Side-chain substitutions in a minibinder against a Thiamine S protein

The starting design was a 66-residue, four-helix minibinder, modelled against the strands and adjoining loops of a Thiamine S protein from Methanomicrobiaceae.

Target sequence, possibly a single domain of the protein: MKLKIKFFARFAEIFPKETDFEYDGENTVYDALKMFCGKYPEGTESIFNQDGSFQDYVLIMHNFVRIDKDDVKAIQIVSGDEIAVYPPVAGG

Starting binder sequence: SSEMNRVFRTPHDRQVVREFLDKLDDALSKGKSRREVRELAERFDEKVENPQSRRNFRRFAENILQ

Predicted starting complex, target first:
Amino acid sequence: MKLKIKFFARFAEIFPKETDFEYDGENTVYDALKMFCGKYPEGTESIFNQDGSFQDYVLIMHNFVRIDKDDVKAIQIVSGDEIAVYPPVAGG
Amino acid sequence: SSEMNRVFRTPHDRQVVREFLDKLDDALSKGKSRREVRELAERFDEKVENPQSRRNFRRFAENILQ
């Protein structure tokens, strides 16, 4: 399947801002990001905790909708989908 | 075509959203405050013309600001 993967702000220092990613693994947001991030130096560590969960300071958008980290392993993806990763807005 | 085309229905509104995303990227890189990002989103909300696109833009901006 073909996905669009985007990274904003400080994540663009580690990952390309936009990639058309050809992906053949499990059809979940979690598994797609896990495989993609693993392709880059420090990529896995920048997004994931050692236990494999997403870090608290990572916002994930699936098709312009913010997803709960507890749902990322259950959310199915299809070809043409977009996954975007943001840092949080600085404190208020 | 990207999910952008499905969520934002006119070429004008897509261009407004693309410009917003560029400015959002810069604001986040500079550590701008939640208030500054909200003000940015409000300025771009005024530029979105299609009512459905504006609803979708507002929802997206709210998700970023939470």

At the binder's amino terminus, Met4, Val7 and Phe8 gathered around target Phe64, while Glu3 lay against target Asn63, near Asp81. Along binder helix 2, Leu21 and Asp25 met target Phe8, Leu24 met target Tyr86, and Leu28 rested on target Pro87 and Val89. Asp25 also formed a salt bridge with target Lys17 and a hydrogen bond to the backbone of target Ala9. Helix 3 reached target Val89 through Val37. From helix 4, Phe60, Asn63 and Ile64 together covered target Met61, Phe64, Arg66 and Tyr86.

All structures and effects described here were computed, with each mutant judged by its predicted interface and none by experiment.

1. The substitution R34K, in binder helix 3, left predicted affinity essentially unchanged. Arginine had only grazed target Val89, Ala90 and Gly92, whereas lysine settled against Val89. The positive charge was conserved, and the closer contact brought no evident benefit, so the starting design remained the parent sequence.

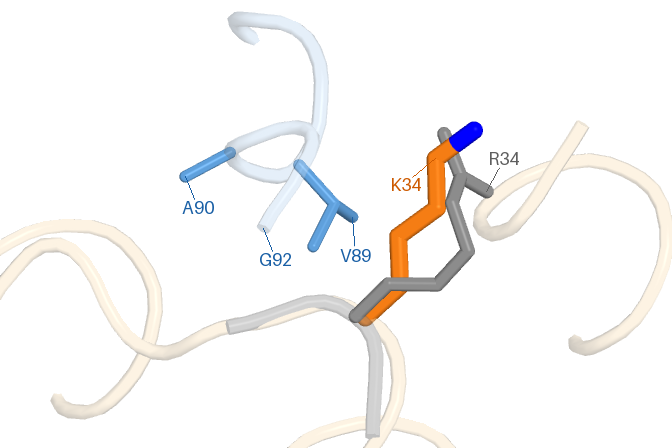
R34K beside target Val89, Ala90 and Gly92, with the old side chain in gray, the new one in orange and target residues in blue. Dashes in these pictures mark polar contacts in a single prediction; some don't hold up in repeat predictions, and the text doesn't count them.

2. With L21E, in helix 2, computed binding went up. Like leucine, glutamate lay against target Phe8, but it added a salt bridge to target Lys6, despite the nearby negative charge of target Glu82. Elsewhere, binder Glu3 gained a backbone hydrogen bond with target Gly80, binder Asn63 lost its hydrogen bond to target Arg66, and binder Ile64 left target Met61 and Tyr86. A side chain combining methylene groups with a charged tip probably suited this partly aromatic, partly charged site better than a pure hydrocarbon. The mutant became the parent sequence.

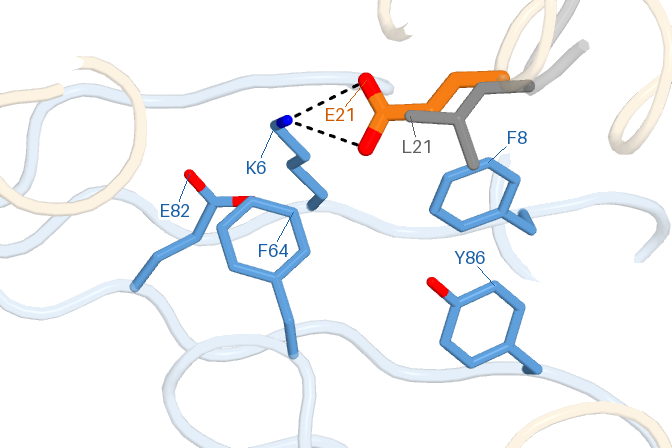
L21E among target Lys6, Phe8, Phe64, Glu82 and Tyr86.

3. E3A, in helix 1, raised predicted affinity. Glutamate had touched target Asn63 and Phe64 while holding its carboxylate near that of target Asp81. Alanine gave up Phe64, kept Asn63 and the backbone hydrogen bond with target Gly80, and fitted directly against Asp81. Binder Asn63 and Ile64 recovered their interactions with target Arg66 and Met61, respectively, although binder Ser1 parted from target Lys4 and Glu82. Relief of charge repulsion and the closer fit of a small residue may both have contributed. E3A was carried forward with L21E in the parent sequence.

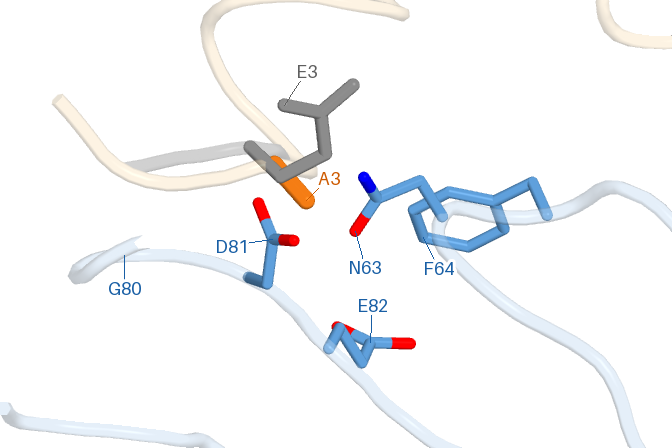
E3A with target Asn63, Phe64, Gly80, Asp81 and Glu82.

4. The charge reversal E21R had a roughly neutral predicted effect. Arginine formed a salt bridge with target Glu82 and lay near the like charge of target Lys6, mirroring the arrangement of glutamate. It also leaned on target Lys6, Phe8 and Phe64 and hydrogen-bonded to Tyr86, while binder Val17 and Ile64 picked up target Phe64 and Tyr86, respectively. The target offered a partner for either charge, which may explain the even result, but the added contacts gave no net advantage. Glu21 was retained.

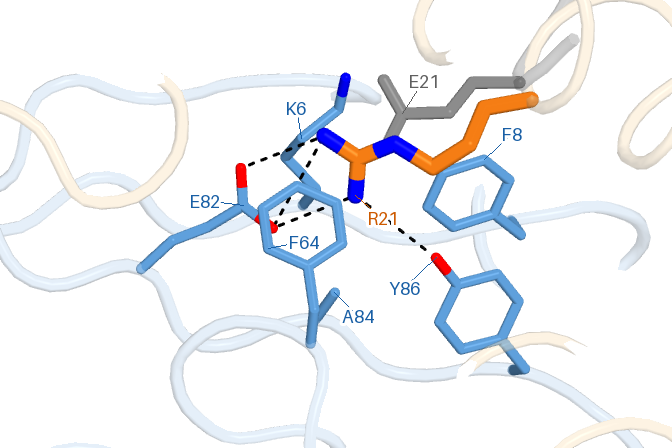
E21R among target Lys6, Phe8, Phe64, Glu82, Ala84 and Tyr86.

5. For R34L, computed binding stayed level with that of the parent sequence. Leucine made a nonpolar contact with target Val89, where arginine had merely brushed Val89 and Ala90. Trading a charge for this contact apparently mattered little at the margin of the interface, and the substitution was not kept.

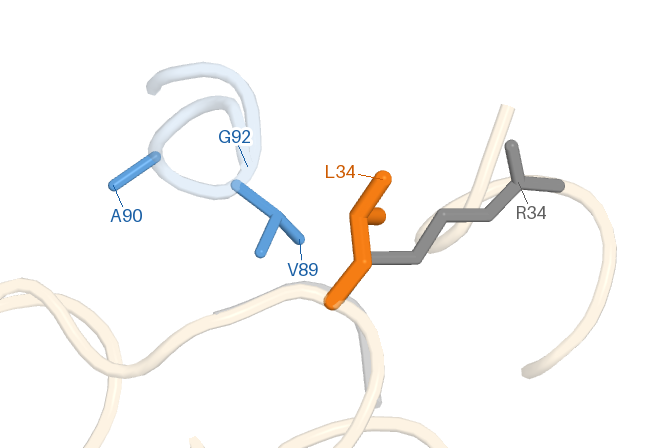
R34L beside target Val89, Ala90 and Gly92.

6. R34K, now made in the presence of L21E and E3A, produced no appreciable shift in predicted affinity. Lysine again rested on target Val89, replacing the glancing approach of arginine to Val89 and Ala90. The changes in helices 1 and 2 had evidently not made this position more sensitive, and Arg34 stayed.

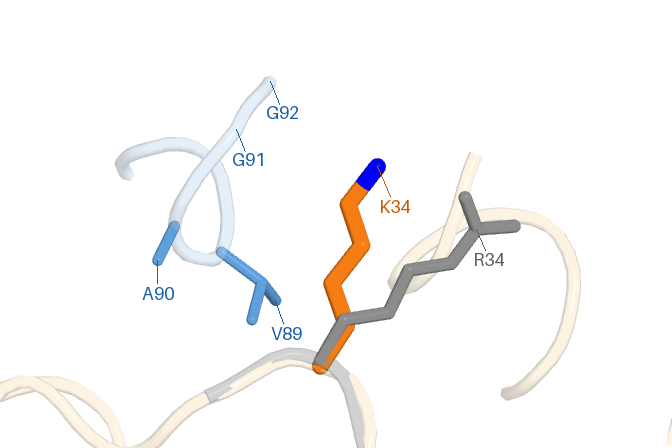
R34K beside target Val89, Ala90, Gly91 and Gly92.

7. With L28R, in helix 2, predicted affinity fell steeply. Leucine had covered the nonpolar side chains of target Pro87 and Val89. Arginine still touched Val89, but exchanged the packing on Pro87 for hydrogen bonds to the backbone of target Pro87 and Pro88. Further away, binder Val37 lost target Val89, binder Phe60 lost target Tyr86, and binder Asn63 lost its hydrogen bond to target Arg66. The long, charged side chain seems to have spoiled a hydrophobic fit and unsettled the neighbouring helices. Leu28 was kept.

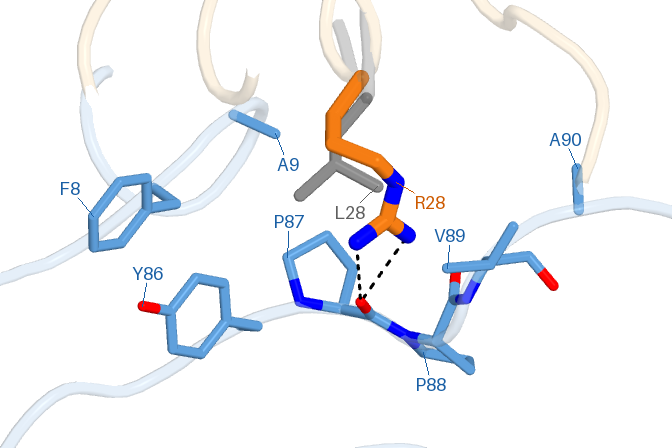
L28R with target Phe8, Ala9 and the segment from Tyr86 to Ala90.

8. The predicted effect of K23R was negligible. Although this position belonged to helix 2, neither lysine nor arginine made a lasting contact with the target. An exchange of one basic residue for another had little there to alter, and the parent sequence stood.

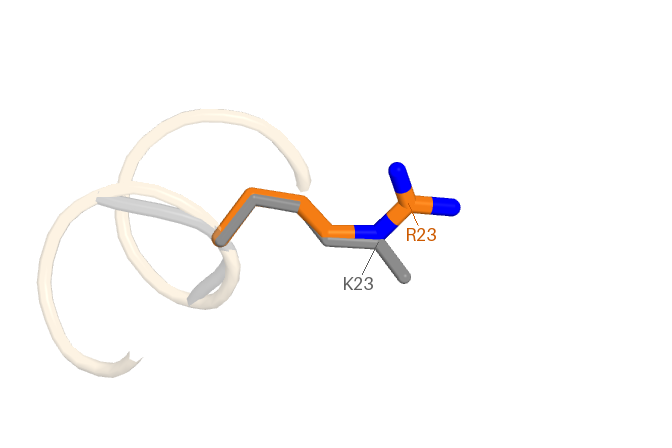
K23R on the binder, with no target residue near enough to be drawn.

9. R18H, earlier in the same helix, left computed binding about where it had been. Histidine is shorter than arginine and usually uncharged, but neither residue engaged the target consistently, which probably explains the indifference. Arg18 remained.

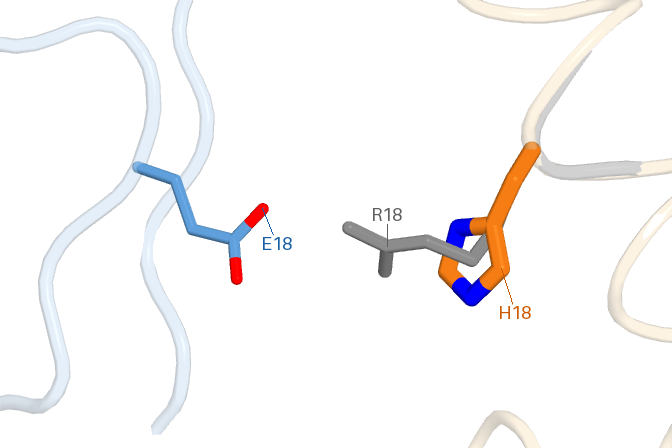
R18H shown with target Glu18.

10. After I64L, in helix 4, predicted affinity held steady. Isoleucine had touched target Met61, and leucine reached both Met61 and target Tyr86. Moving the branch point preserved size and hydrophobicity, and either isomer appeared adequate for this surface. The parent sequence kept Ile64.

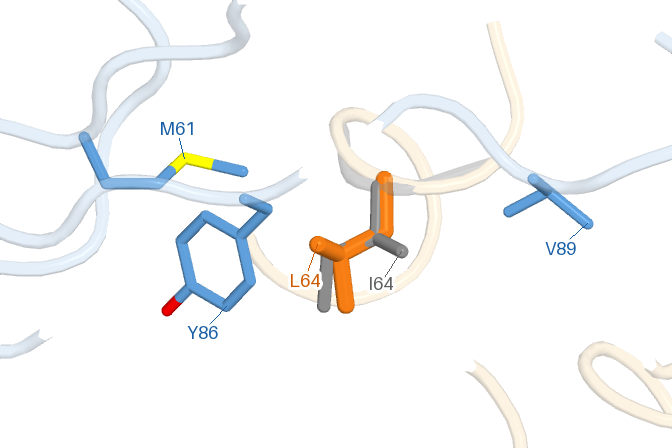
I64L beside target Met61, Tyr86 and Val89.

11. F60D, also in helix 4, had a negative predicted effect. The phenyl ring had spanned target Met61, Phe64 and Tyr86, of which aspartate reached only Phe64. Binder Ile64 also shifted from target Met61 to Tyr86. A short carboxylate probably left this hydrophobic patch poorly covered, and would be costly to remove from water without a compensating partner. The mutant was set aside.

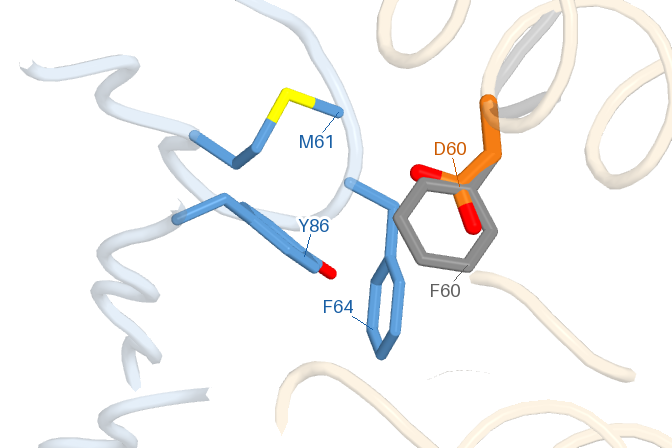
F60D facing target Met61, Phe64 and Tyr86.

12. K32A, in the loop between helices 2 and 3, made little difference to computed binding. Lysine and alanine alike only skimmed target Val89 and Ala90, suggesting that the long side chain and its charge contributed little to recognition. The substitution was not carried forward.

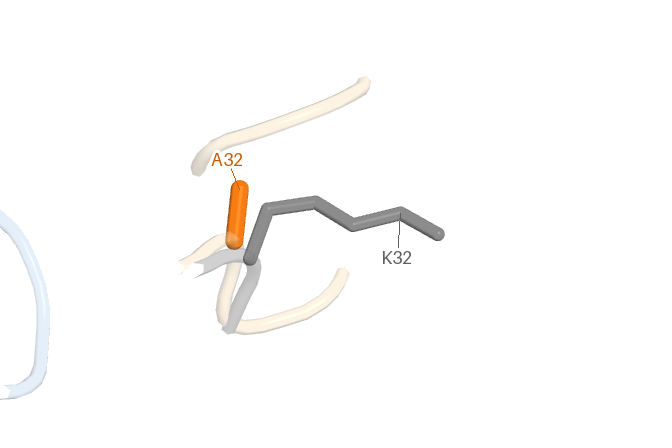
K32A in a binder loop, with no target residue close enough to appear.

13. On introducing L24P into helix 2, computed binding went down sharply. Leucine had lain against target Tyr86, whereas proline held no persistent contact. The neighbouring binder Asp25 lost its packing on target Phe8, its hydrogen bond to target Ala9 and its salt bridge with target Lys17. New interactions of binder Ser1 with target Lys4 and Glu82, and of binder Ser2 with target Gly80, did not compensate. Proline lacks the amide hydrogen that a helix requires, so the penalty may reflect backbone distortion as well as the missing leucine. Leu24 was retained.

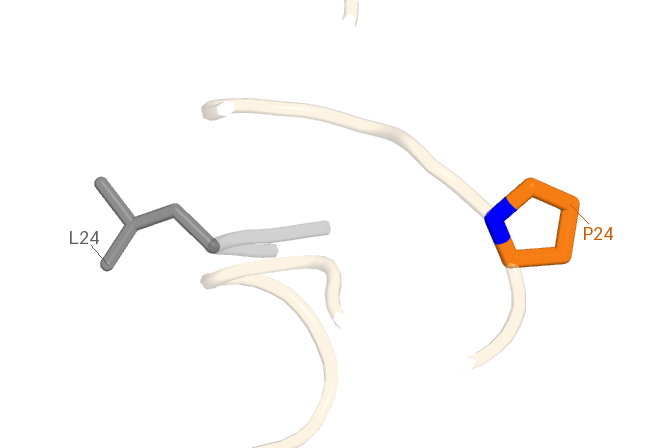
L24P, with the old binder laid onto the new pose and no target residue near enough to be drawn.

14. F60L gave a predicted affinity similar to that of the parent sequence. Leucine maintained contact with target Met61 and Phe64 but did not reach Tyr86. Binder Leu24 gained target Phe8, while binder Ile64 lost target Met61. Set beside the aspartate mutant, this suggested that position 60 needed nonpolar bulk more than an aromatic ring as such. Phe60 stayed in place.

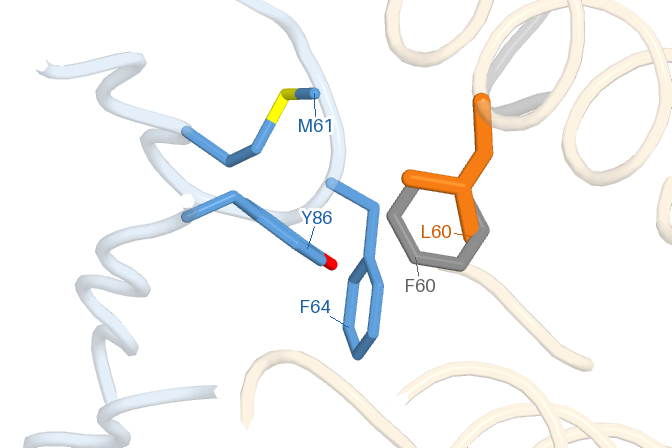
F60L facing target Met61, Phe64 and Tyr86.

15. With R59K, in helix 4, computed binding scarcely moved. Arginine had rested on target Val65, and lysine kept the charge but made no stable contact. The interaction with Val65 therefore appeared dispensable, and the parent sequence was unchanged.

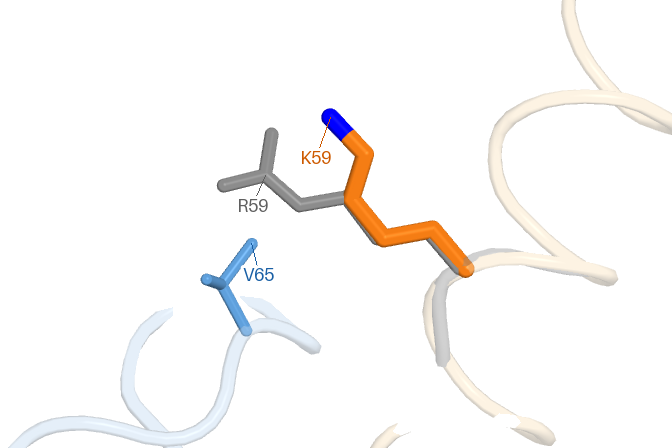
R59K beside target Val65.

16. The predicted effect of F60W was close to neutral. The larger indole ring covered target Met61 and Phe64 and formed a hydrogen bond to target Tyr86 in place of the former packing. Binder Leu24 again gained target Phe8. The site thus seemed to accept hydrophobic residues of quite different sizes, with no clear reward for the added polar bond. Phenylalanine was retained.

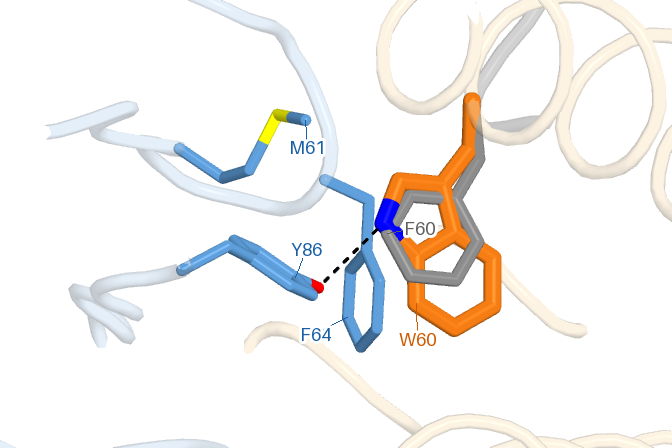
F60W facing target Met61, Phe64 and Tyr86.

17. A3Q, in helix 1, lowered predicted affinity. Glutamine still touched target Asn63 and Asp81, but the backbone hydrogen bond with target Gly80 disappeared, as did a salt bridge between binder Arg6 and target Asp81. Because glutamine is uncharged, avoiding repulsion could not fully explain the preference for alanine. Its small size probably helped the helix sit well against the target loop. Ala3 was kept.

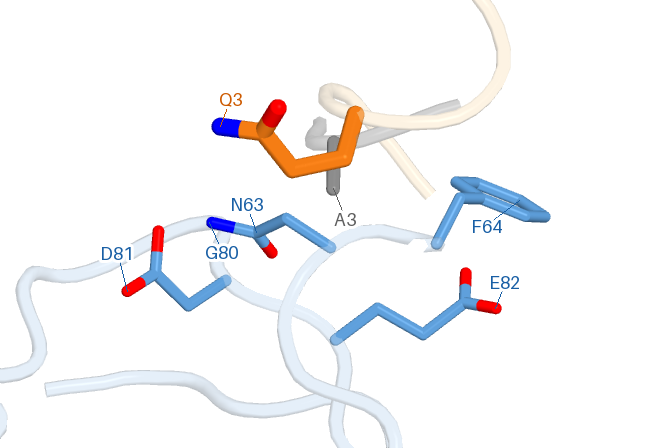
A3Q with target Asn63, Phe64, Gly80, Asp81 and Glu82.

18. R34I, in helix 3, left computed binding much the same. Isoleucine sat against target Val89, where arginine had made only slight contact with Val89 and Ala90. As with lysine and leucine, firmer packing at this edge brought no apparent gain, and the substitution was not adopted.

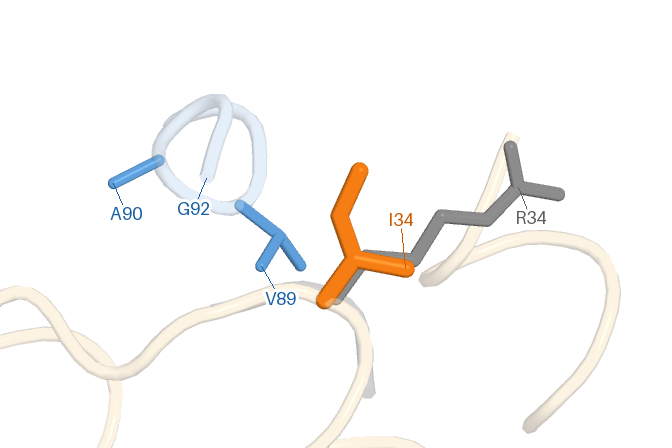
R34I beside target Val89, Ala90 and Gly92.

The best design overall combined E3A and L21E. Its predicted affinity was far above that of the starting design, and its interface was modelled with confidence.

Final binder sequence: SSAMNRVFRTPHDRQVVREFEDKLDDALSKGKSRREVRELAERFDEKVENPQSRRNFRRFAENILQ

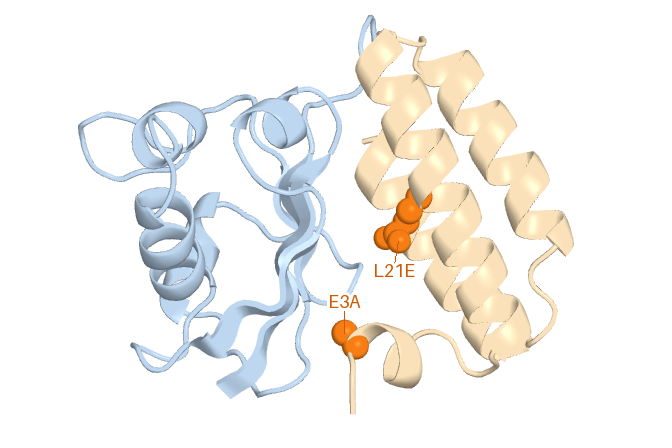
The whole final complex, with the target in pale blue, the binder in pale orange and the substituted side chains, Ala3 and Glu21, as orange spheres.

The predictions favored a binder that covered the target's nonpolar surface from helices 2 and 4. Binder Leu28 suited target Pro87 and Val89, and Leu24 met target Tyr86 within an unbroken helix that also presented Asp25 to target Ala9 and Lys17. Binder position 60 needed a hydrophobic side chain over target Met61 and Phe64, with phenylalanine, leucine and tryptophan serving about equally. Binder Met4, Val7 and Phe8 also lay against target Phe64, although their importance was not tested.

The computed gains came next to the target's charged residues. At binder position 21, a long charged side chain of either sign could lie on target Phe8 and pair with target Lys6 or Glu82. At position 3, beside target Gly80 and Asp81, alanine was preferred to both glutamate and glutamine. The substitutions tried at binder positions 18, 23, 32, 34, 59 and 64 made little difference. The features to avoid, according to the predictions, were proline at position 24, arginine at 28, aspartate at 60 and a long polar side chain at 3.